Q: The target is a tautomerase from Streptomyces.

Target sequence: MPFVRIDAHGTDSDRLDALGRAVHQALVETLGIPPGDRFTVLTGHDGTRSALRWGDYPGIHRDEGIVFVGITLRSGRTTERKQALYRRVAELAESYAGTEPRNVFVTLTENACADWSLGHGLAQYVS

Starting minibinder: MSRRERLKEFVREQFREYVAYLREVGEDPAKFYGVHEEYLIDALGGTEEAVEIVEEVFAEEKPKQ

Predicted starting complex, target first:
């Protein structure tokens, strides 16, 4: 079950929701995640107090359309599945939200069963 | 209901929800059966029983030709 954080400029709730739907659909399609497993934080930054910073590494020109996507999930996915996920996130972010692929910045953080507490202060993945 | 029957019913519900979602978003579910099957087998522990249950459900639920 993945946990997703999305940070982007703008406070338009429809566009933020479209970004959220794009990432969720990519996870469902490429990793087979159950559709009901959607845990997402959407944060819009209004530009008057923006905290988003970006650079051009590795030769990709990004601009104010930057979208940071952080995905946390348990380890075990192959490189090929991860590559498919990144491609699909970029495709759907463009299709649903108009975000240019050069502005889609994804990190994927893998962890172990012991690194999750889904509620009640319990580690539900630890037997 | 036995433990195996409860797991089978859980897998059936997951499969149906997966298919319904993909249809709602305009995708062909048949393109994604394999990745979902892989996920569900792993989610049930990757055992021989998990494989049997998931394969049984997918055989029952896939559209007939």
């Amino acid at each position: 079950m993945p946990f997703v954080r999305i940070d982007a400029h703008g406070t338009d709730s429809d566009r933020l929701d479209a970004l959220g739907r794009a990432v969720h659909q990519a996870l469902v399609e490429t990793l087979g995640i159950p559709p009901g497993d959607r845990f997402t934080v959407l944060t819009g930054h209004d530009g008057t107090r923006s905290a988003l910073r970006w650079g051009d590494y590795p030769g990709i020109h990004r601009d104010e359309g930057i979208v940071f996507v952080g995905i946390t999930l348990r380890s075990g996915r192959t490189t090929e599945r991860k590559q498919a996920l990144y491609r699909r996130v970029a495709e759907l972010a463009e299709s649903y939200a108009g975000t240019e692929p050069r502005n889609v910045f994804v990190t994927l953080t893998e962890n172990a069963c012991a690194d999750w507490s889904l509620g009640h202060g319990l580690a539900q993945y630890v037997s | 209901m036995s433990r195996r029957e409860r797991l089978k019913e859980f897998v059936r519900e997951q499969f149906r929800e997966y298919v319904a979602y993909l249809r709602e978003v305009g995708e062909d579910p048949a393109k994604f059966y394999g990745v979902h099957e892989e996920y569900l087998i792993d989610a049930l522990g990757g055992t021989e029983e998990a494989v049997e249950i998931v394969e049984e459900v997918f055989a029952e639920e896939k559209p007939k030709q």

All structures and outcomes here come from computation, not from measurement.

What happens with the binder swaps Phe32Lys and Gly34Asp, both in helix 2?

A: The predicted effect is positive, and this mutant becomes the running best. Lys32 rests against target Glu29, as the phenylalanine did, and may suit its negative charge. Asp34 has no lasting contact with the target, but binder Asp42 gains a salt bridge to target Arg77. Either swap could be responsible.

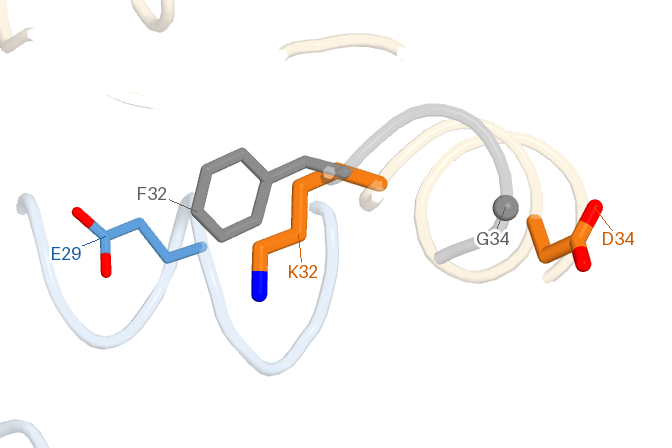
Phe32Lys and Gly34Asp with target Glu29; old side chains are gray, new ones orange and target residues blue. The close-ups each come from a single predicted structure, whose polar contacts are dashed; the text counts only contacts that most of the models share.

Q: What about Tyr18Val and Val25Leu in helix 1, with Asp42Glu in helix 2?

A: This mutant is predicted to bind far worse. Tyr18 hydrogen-bonds to the backbone of target Val28 and covers Val28, Gly32 and Pro35, whereas the smaller valine reaches only Pro35. Leu25 still meets target Gln25, but Glu42 loses the salt bridges to target Arg74 and Arg77. Binder Tyr39 also loses its hydrogen bond to the backbone of target Met1.

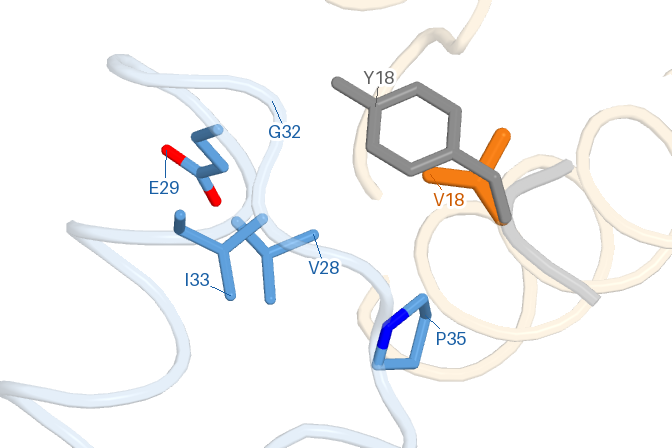
Tyr18Val with target Val28, Gly32 and Pro35.

Q: And Glu17Ile and Tyr18Val in helix 1, plus Val35Leu in helix 2?

A: The predicted effect is strongly negative. Ile17 settles against target Pro35 and Leu35 adds target Thr30, but Val18 again gives up Val28 and Gly32. Binder His36 picks up Val28, while Asp42 loses target Arg77. The added packing apparently cannot replace the tyrosine.

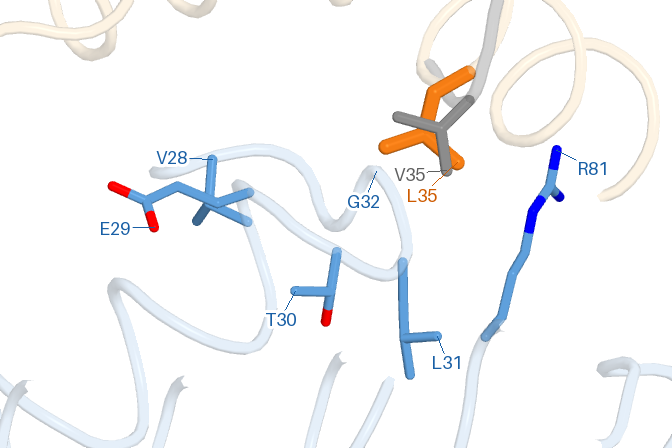
Val35Leu with target Thr30, Leu31, Gly32 and Arg81.

Q: How does Glu27Val, in the loop between those helices, fare with Val35Lys?

A: Predicted binding is about unchanged, so the running best stays. Val27 still touches target Glu29, shedding both a like-charge pairing with it and a salt bridge to target Arg88. Lys35 trades target Leu31 and Gly32 for Thr30 and puts a positive charge beside Arg81. Gains and losses may cancel.

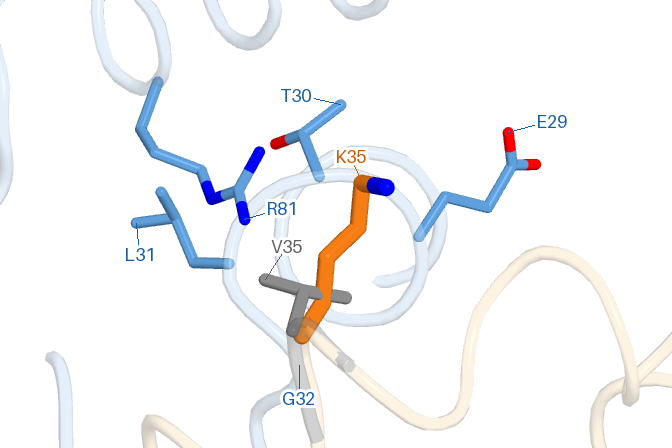
Val35Lys with target Thr30, Leu31, Gly32 and Arg81.

Q: What do Gln14Tyr, in helix 1, and Val35Ser do?

A: They are predicted to make binding much worse. In the running best, Gln14 lies against target Pro34, and Val35 against target Leu31, Gly32 and Arg81. A small polar serine may fill that site poorly, but the mutant cannot be placed reliably, so its contacts are unknown.

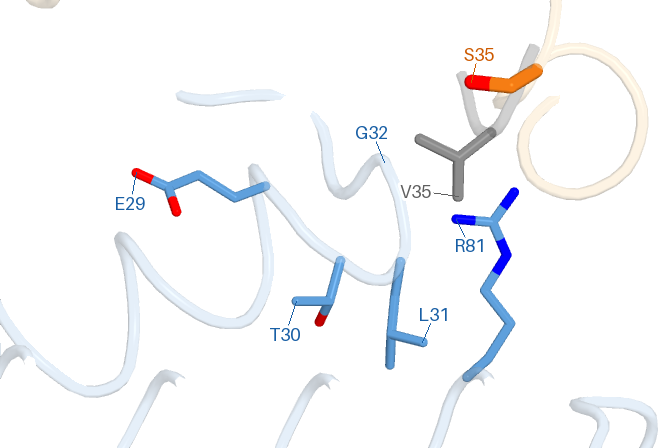
Val35Ser with target Leu31, Gly32 and Arg81.

Q: And Glu27His with Asp42Trp?

A: The predicted effect is large and negative. His27 gains a hydrogen bond to target Glu29 but loses the Arg88 salt bridge. Trp42 leans on target Arg74 without the charge to pair with it or Arg77, and binder Tyr39 loses its bond to target Met1. The missing charge pairs are a plausible cause.

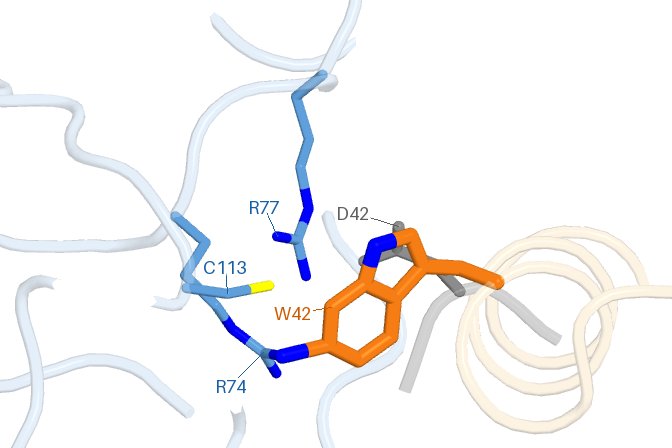
Asp42Trp with target Arg74 and Arg77.

Q: What about Glu17Asp and Val25Thr?

A: Much worse binding is predicted, with no dependable placement on the target. Glu17 only grazes target Pro35, and Val25 sits against target Gln25. One swap shortens an acid and the other adds a hydroxyl, but these contacts don't explain so large a loss.

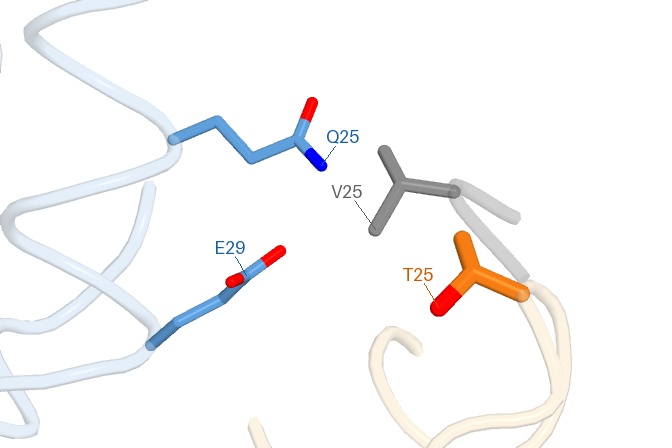
Val25Thr, overlaid on the earlier design's pose, with target Gln25 and Glu29.

Q: How about Glu17Ala with Lys32Tyr and Ala43Tyr, the latter two in helix 2?

A: This one is also predicted to bind far worse. Beforehand, Lys32 contacts target Glu29, while Glu17 and Ala43 just brush target Pro35 and Arg74, respectively. Two bulky rings might be hard to accommodate, though the mutant's position is too uncertain to tell.

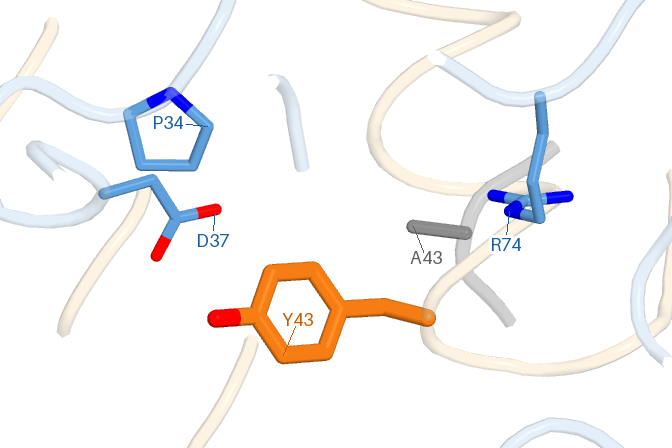
Ala43Tyr, overlaid on the earlier design's pose, with target Pro34, Asp37 and Arg74.

Q: What comes of Glu27Arg together with Leu40Tyr, a helix 2 swap?

A: The predicted effect is sharply negative, and no trustworthy binding arrangement emerges. Arginine removes the acid that pairs with target Arg88, and tyrosine enlarges a side chain that only skims target Pro34. This mutant alone cannot separate the two.

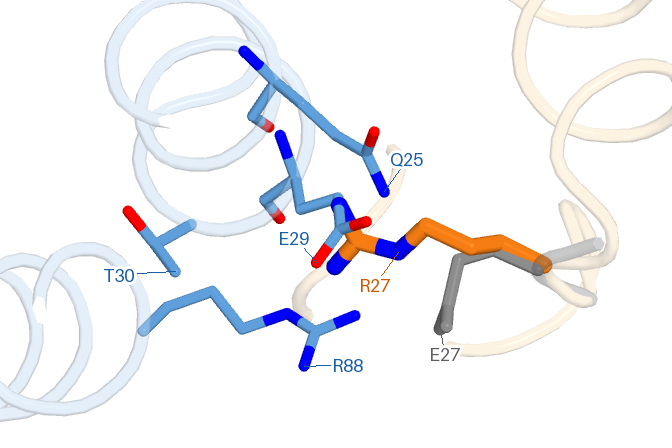
Glu27Arg, overlaid on the earlier design's pose, with target Glu29 and Arg88.

Q: And Tyr21Phe in helix 1, Glu27Arg in the loop and Pro63Ala in helix 3?

A: This mutant is predicted to bind better and becomes the running best. Phe21 keeps the tyrosine's contacts with target His24, Gln25, Val28 and Pro35, so the hydroxyl looks dispensable. Arg27 forms a salt bridge with target Glu29, though it now faces a like charge in Arg88. Ala63 makes no stable contact, and binder His36 gains target Pro34. No swap earns sole credit, but Arg27 is tolerated here, which casts suspicion on Leu40Tyr in the previous mutant.

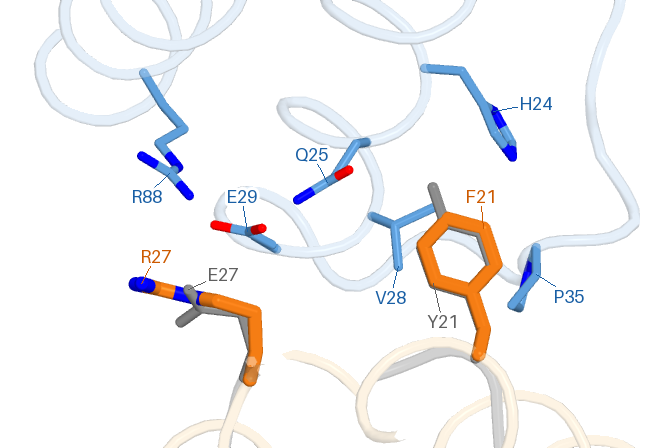
Tyr21Phe and Glu27Arg with target His24, Gln25, Val28, Glu29, Pro35 and Arg88.

Q: What about the helix 2 neighbors Tyr39His and Leu40Tyr?

A: Predicted binding is far worse, and the mutant has no reliable fit. Tyr39 spans target Gly32, Ile33 and Pro34 and hydrogen-bonds to the Met1 backbone. Histidine may be too short for that, but Leu40Tyr is again a suspect.

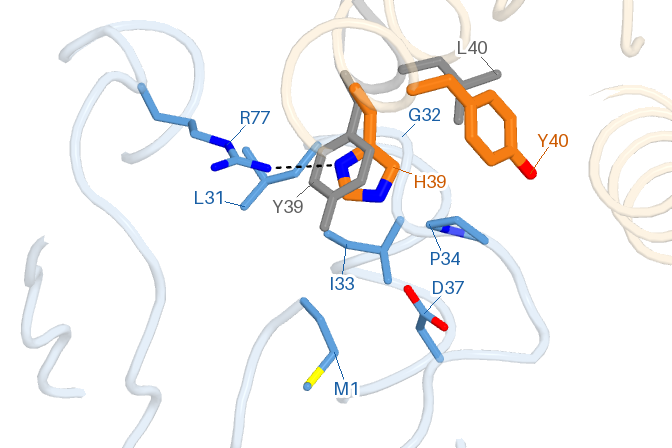
Tyr39His and Leu40Tyr with target Met1, Gly32, Ile33 and Pro34.

Q: And Leu22Ile, in helix 1, with Tyr39Lys?

A: The pair has a strongly negative predicted effect, leaving the new contacts uncertain. Leu22 makes only glancing contact with target Val28 and Glu29. Losing Tyr39 seems the likelier cause, since lysine offers no flat ring to the target's loop.

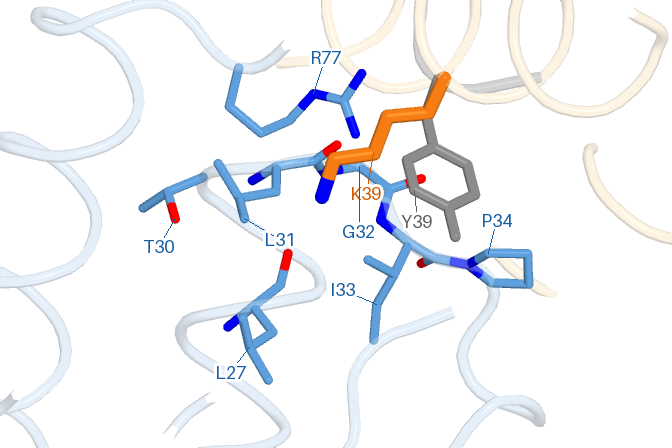
Tyr39Lys, overlaid on the earlier design's pose, with target Gly32, Ile33 and Pro34.

Q: How do Val35Pro and Asp42Glu fare?

A: The mutant is predicted to bind much worse. Pro35 exchanges target Gly32 for Thr30, and proline can distort a helix. Glu42 again loses target Arg74 and Arg77, suggesting that length matters as well as charge. Binder His36 loses target Pro34, and Tyr39 its bond to target Met1.

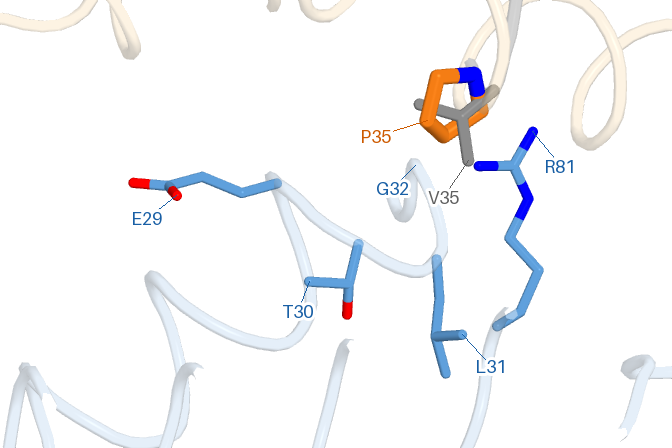
Val35Pro with target Thr30, Leu31, Gly32 and Arg81.

Q: What about Glu17Gln and Lys32Glu?

A: A large negative effect is predicted. Gln17 grazes target Pro35 just as glutamate does, but Glu32 nearly loses the contact that lysine makes with target Glu29. Repulsion between the two acids is a reasonable inference.

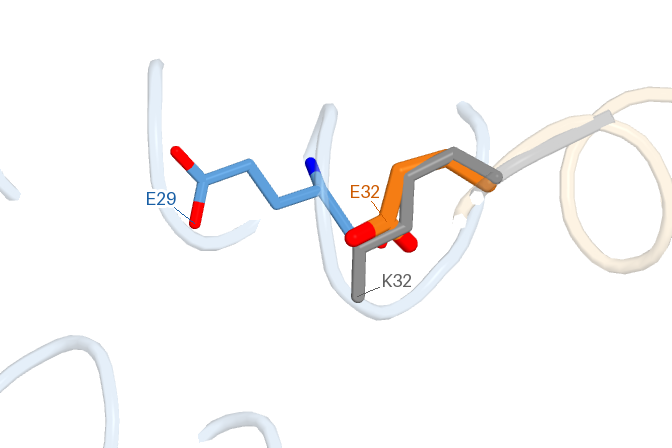
Lys32Glu with target Glu29.

Q: And Tyr18Leu, Phe21Leu and Asp42Thr?

A: Binding is predicted to be far worse, with no convincing pose. The swaps remove both rings lying on target Val28 and Pro35, along with the acid that pairs with target Arg74 and Arg77. Any of these losses could matter.

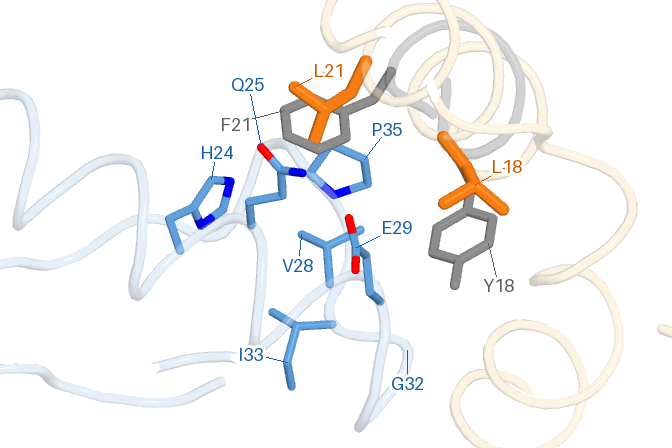
Tyr18Leu and Phe21Leu with target His24, Gln25, Val28, Gly32 and Pro35.

Q: What happens with Lys32Phe and Ala43Glu?

A: The predicted effect is positive, making this the running best. Phe32 restores the starting residue and still lies against target Glu29. Where alanine hardly reaches target Arg74, Glu43 forms a salt bridge with it and both touches and hydrogen-bonds to target Tyr125, despite the like charge of nearby Asp37. Binder Tyr39 gains a hydrogen bond to that aspartate. The contacts point to Glu43, although no mutant isolates it.

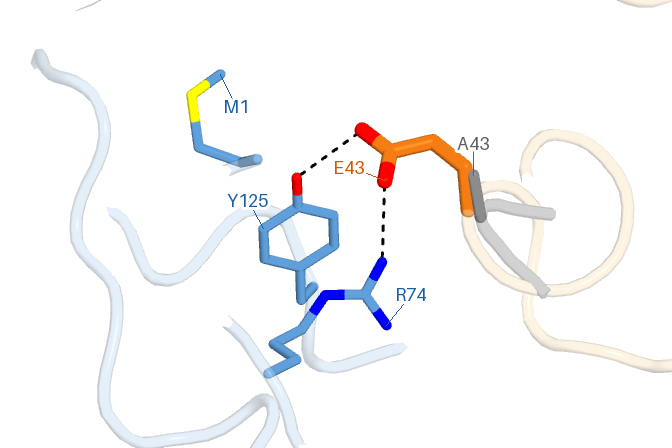
Ala43Glu with target Met1, Arg74 and Tyr125.

Q: Which design is best overall?

A: That last mutant, which is predicted to bind far better than the start and has a confidently modelled interface. It carries Tyr21Phe, Glu27Arg, Gly34Asp, Ala43Glu and Pro63Ala.

Final sequence: MSRRERLKEFVREQFREYVAFLREVGRDPAKFYDVHEEYLIDELGGTEEAVEIVEEVFAEEKAKQ

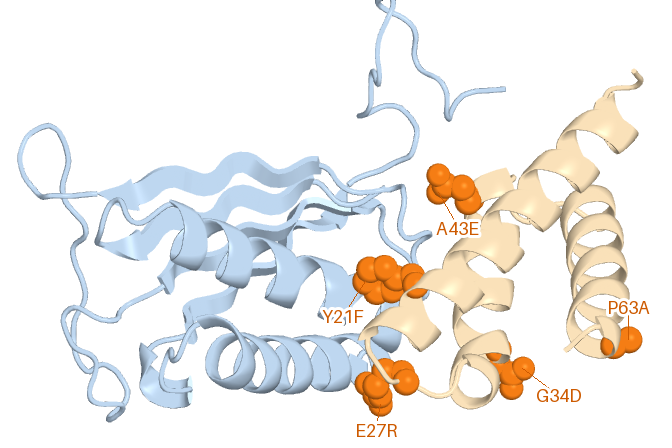
The whole final complex, with the target pale blue, the binder pale orange and side chains that differ from the start as orange spheres.

Q: What does this target want from a binder?

A: The predictions favor aromatic rings at binder positions 18, 21 and 39, covering the target from His24 in its helix to Pro35 in the following loop. Tyrosines at 18 and 39 also hydrogen-bond to the target's backbone, as does His36, while phenylalanine suffices at 21. Compact valines suit 25 and 35.

Around that core, they favor matching charges: binder Asp42 with target Arg74 and Arg77, Glu43 with target Arg74, Glu38 with target Arg81, and Arg27 with target Glu29. Position 32 accepts phenylalanine or lysine.

They disfavor replacing Tyr18, Tyr39 or Asp42, the last even with glutamate, as well as an acid at 32, serine or proline at 35, and tyrosine at 40. Because every mutant combines swaps, each of these preferences remains an inference.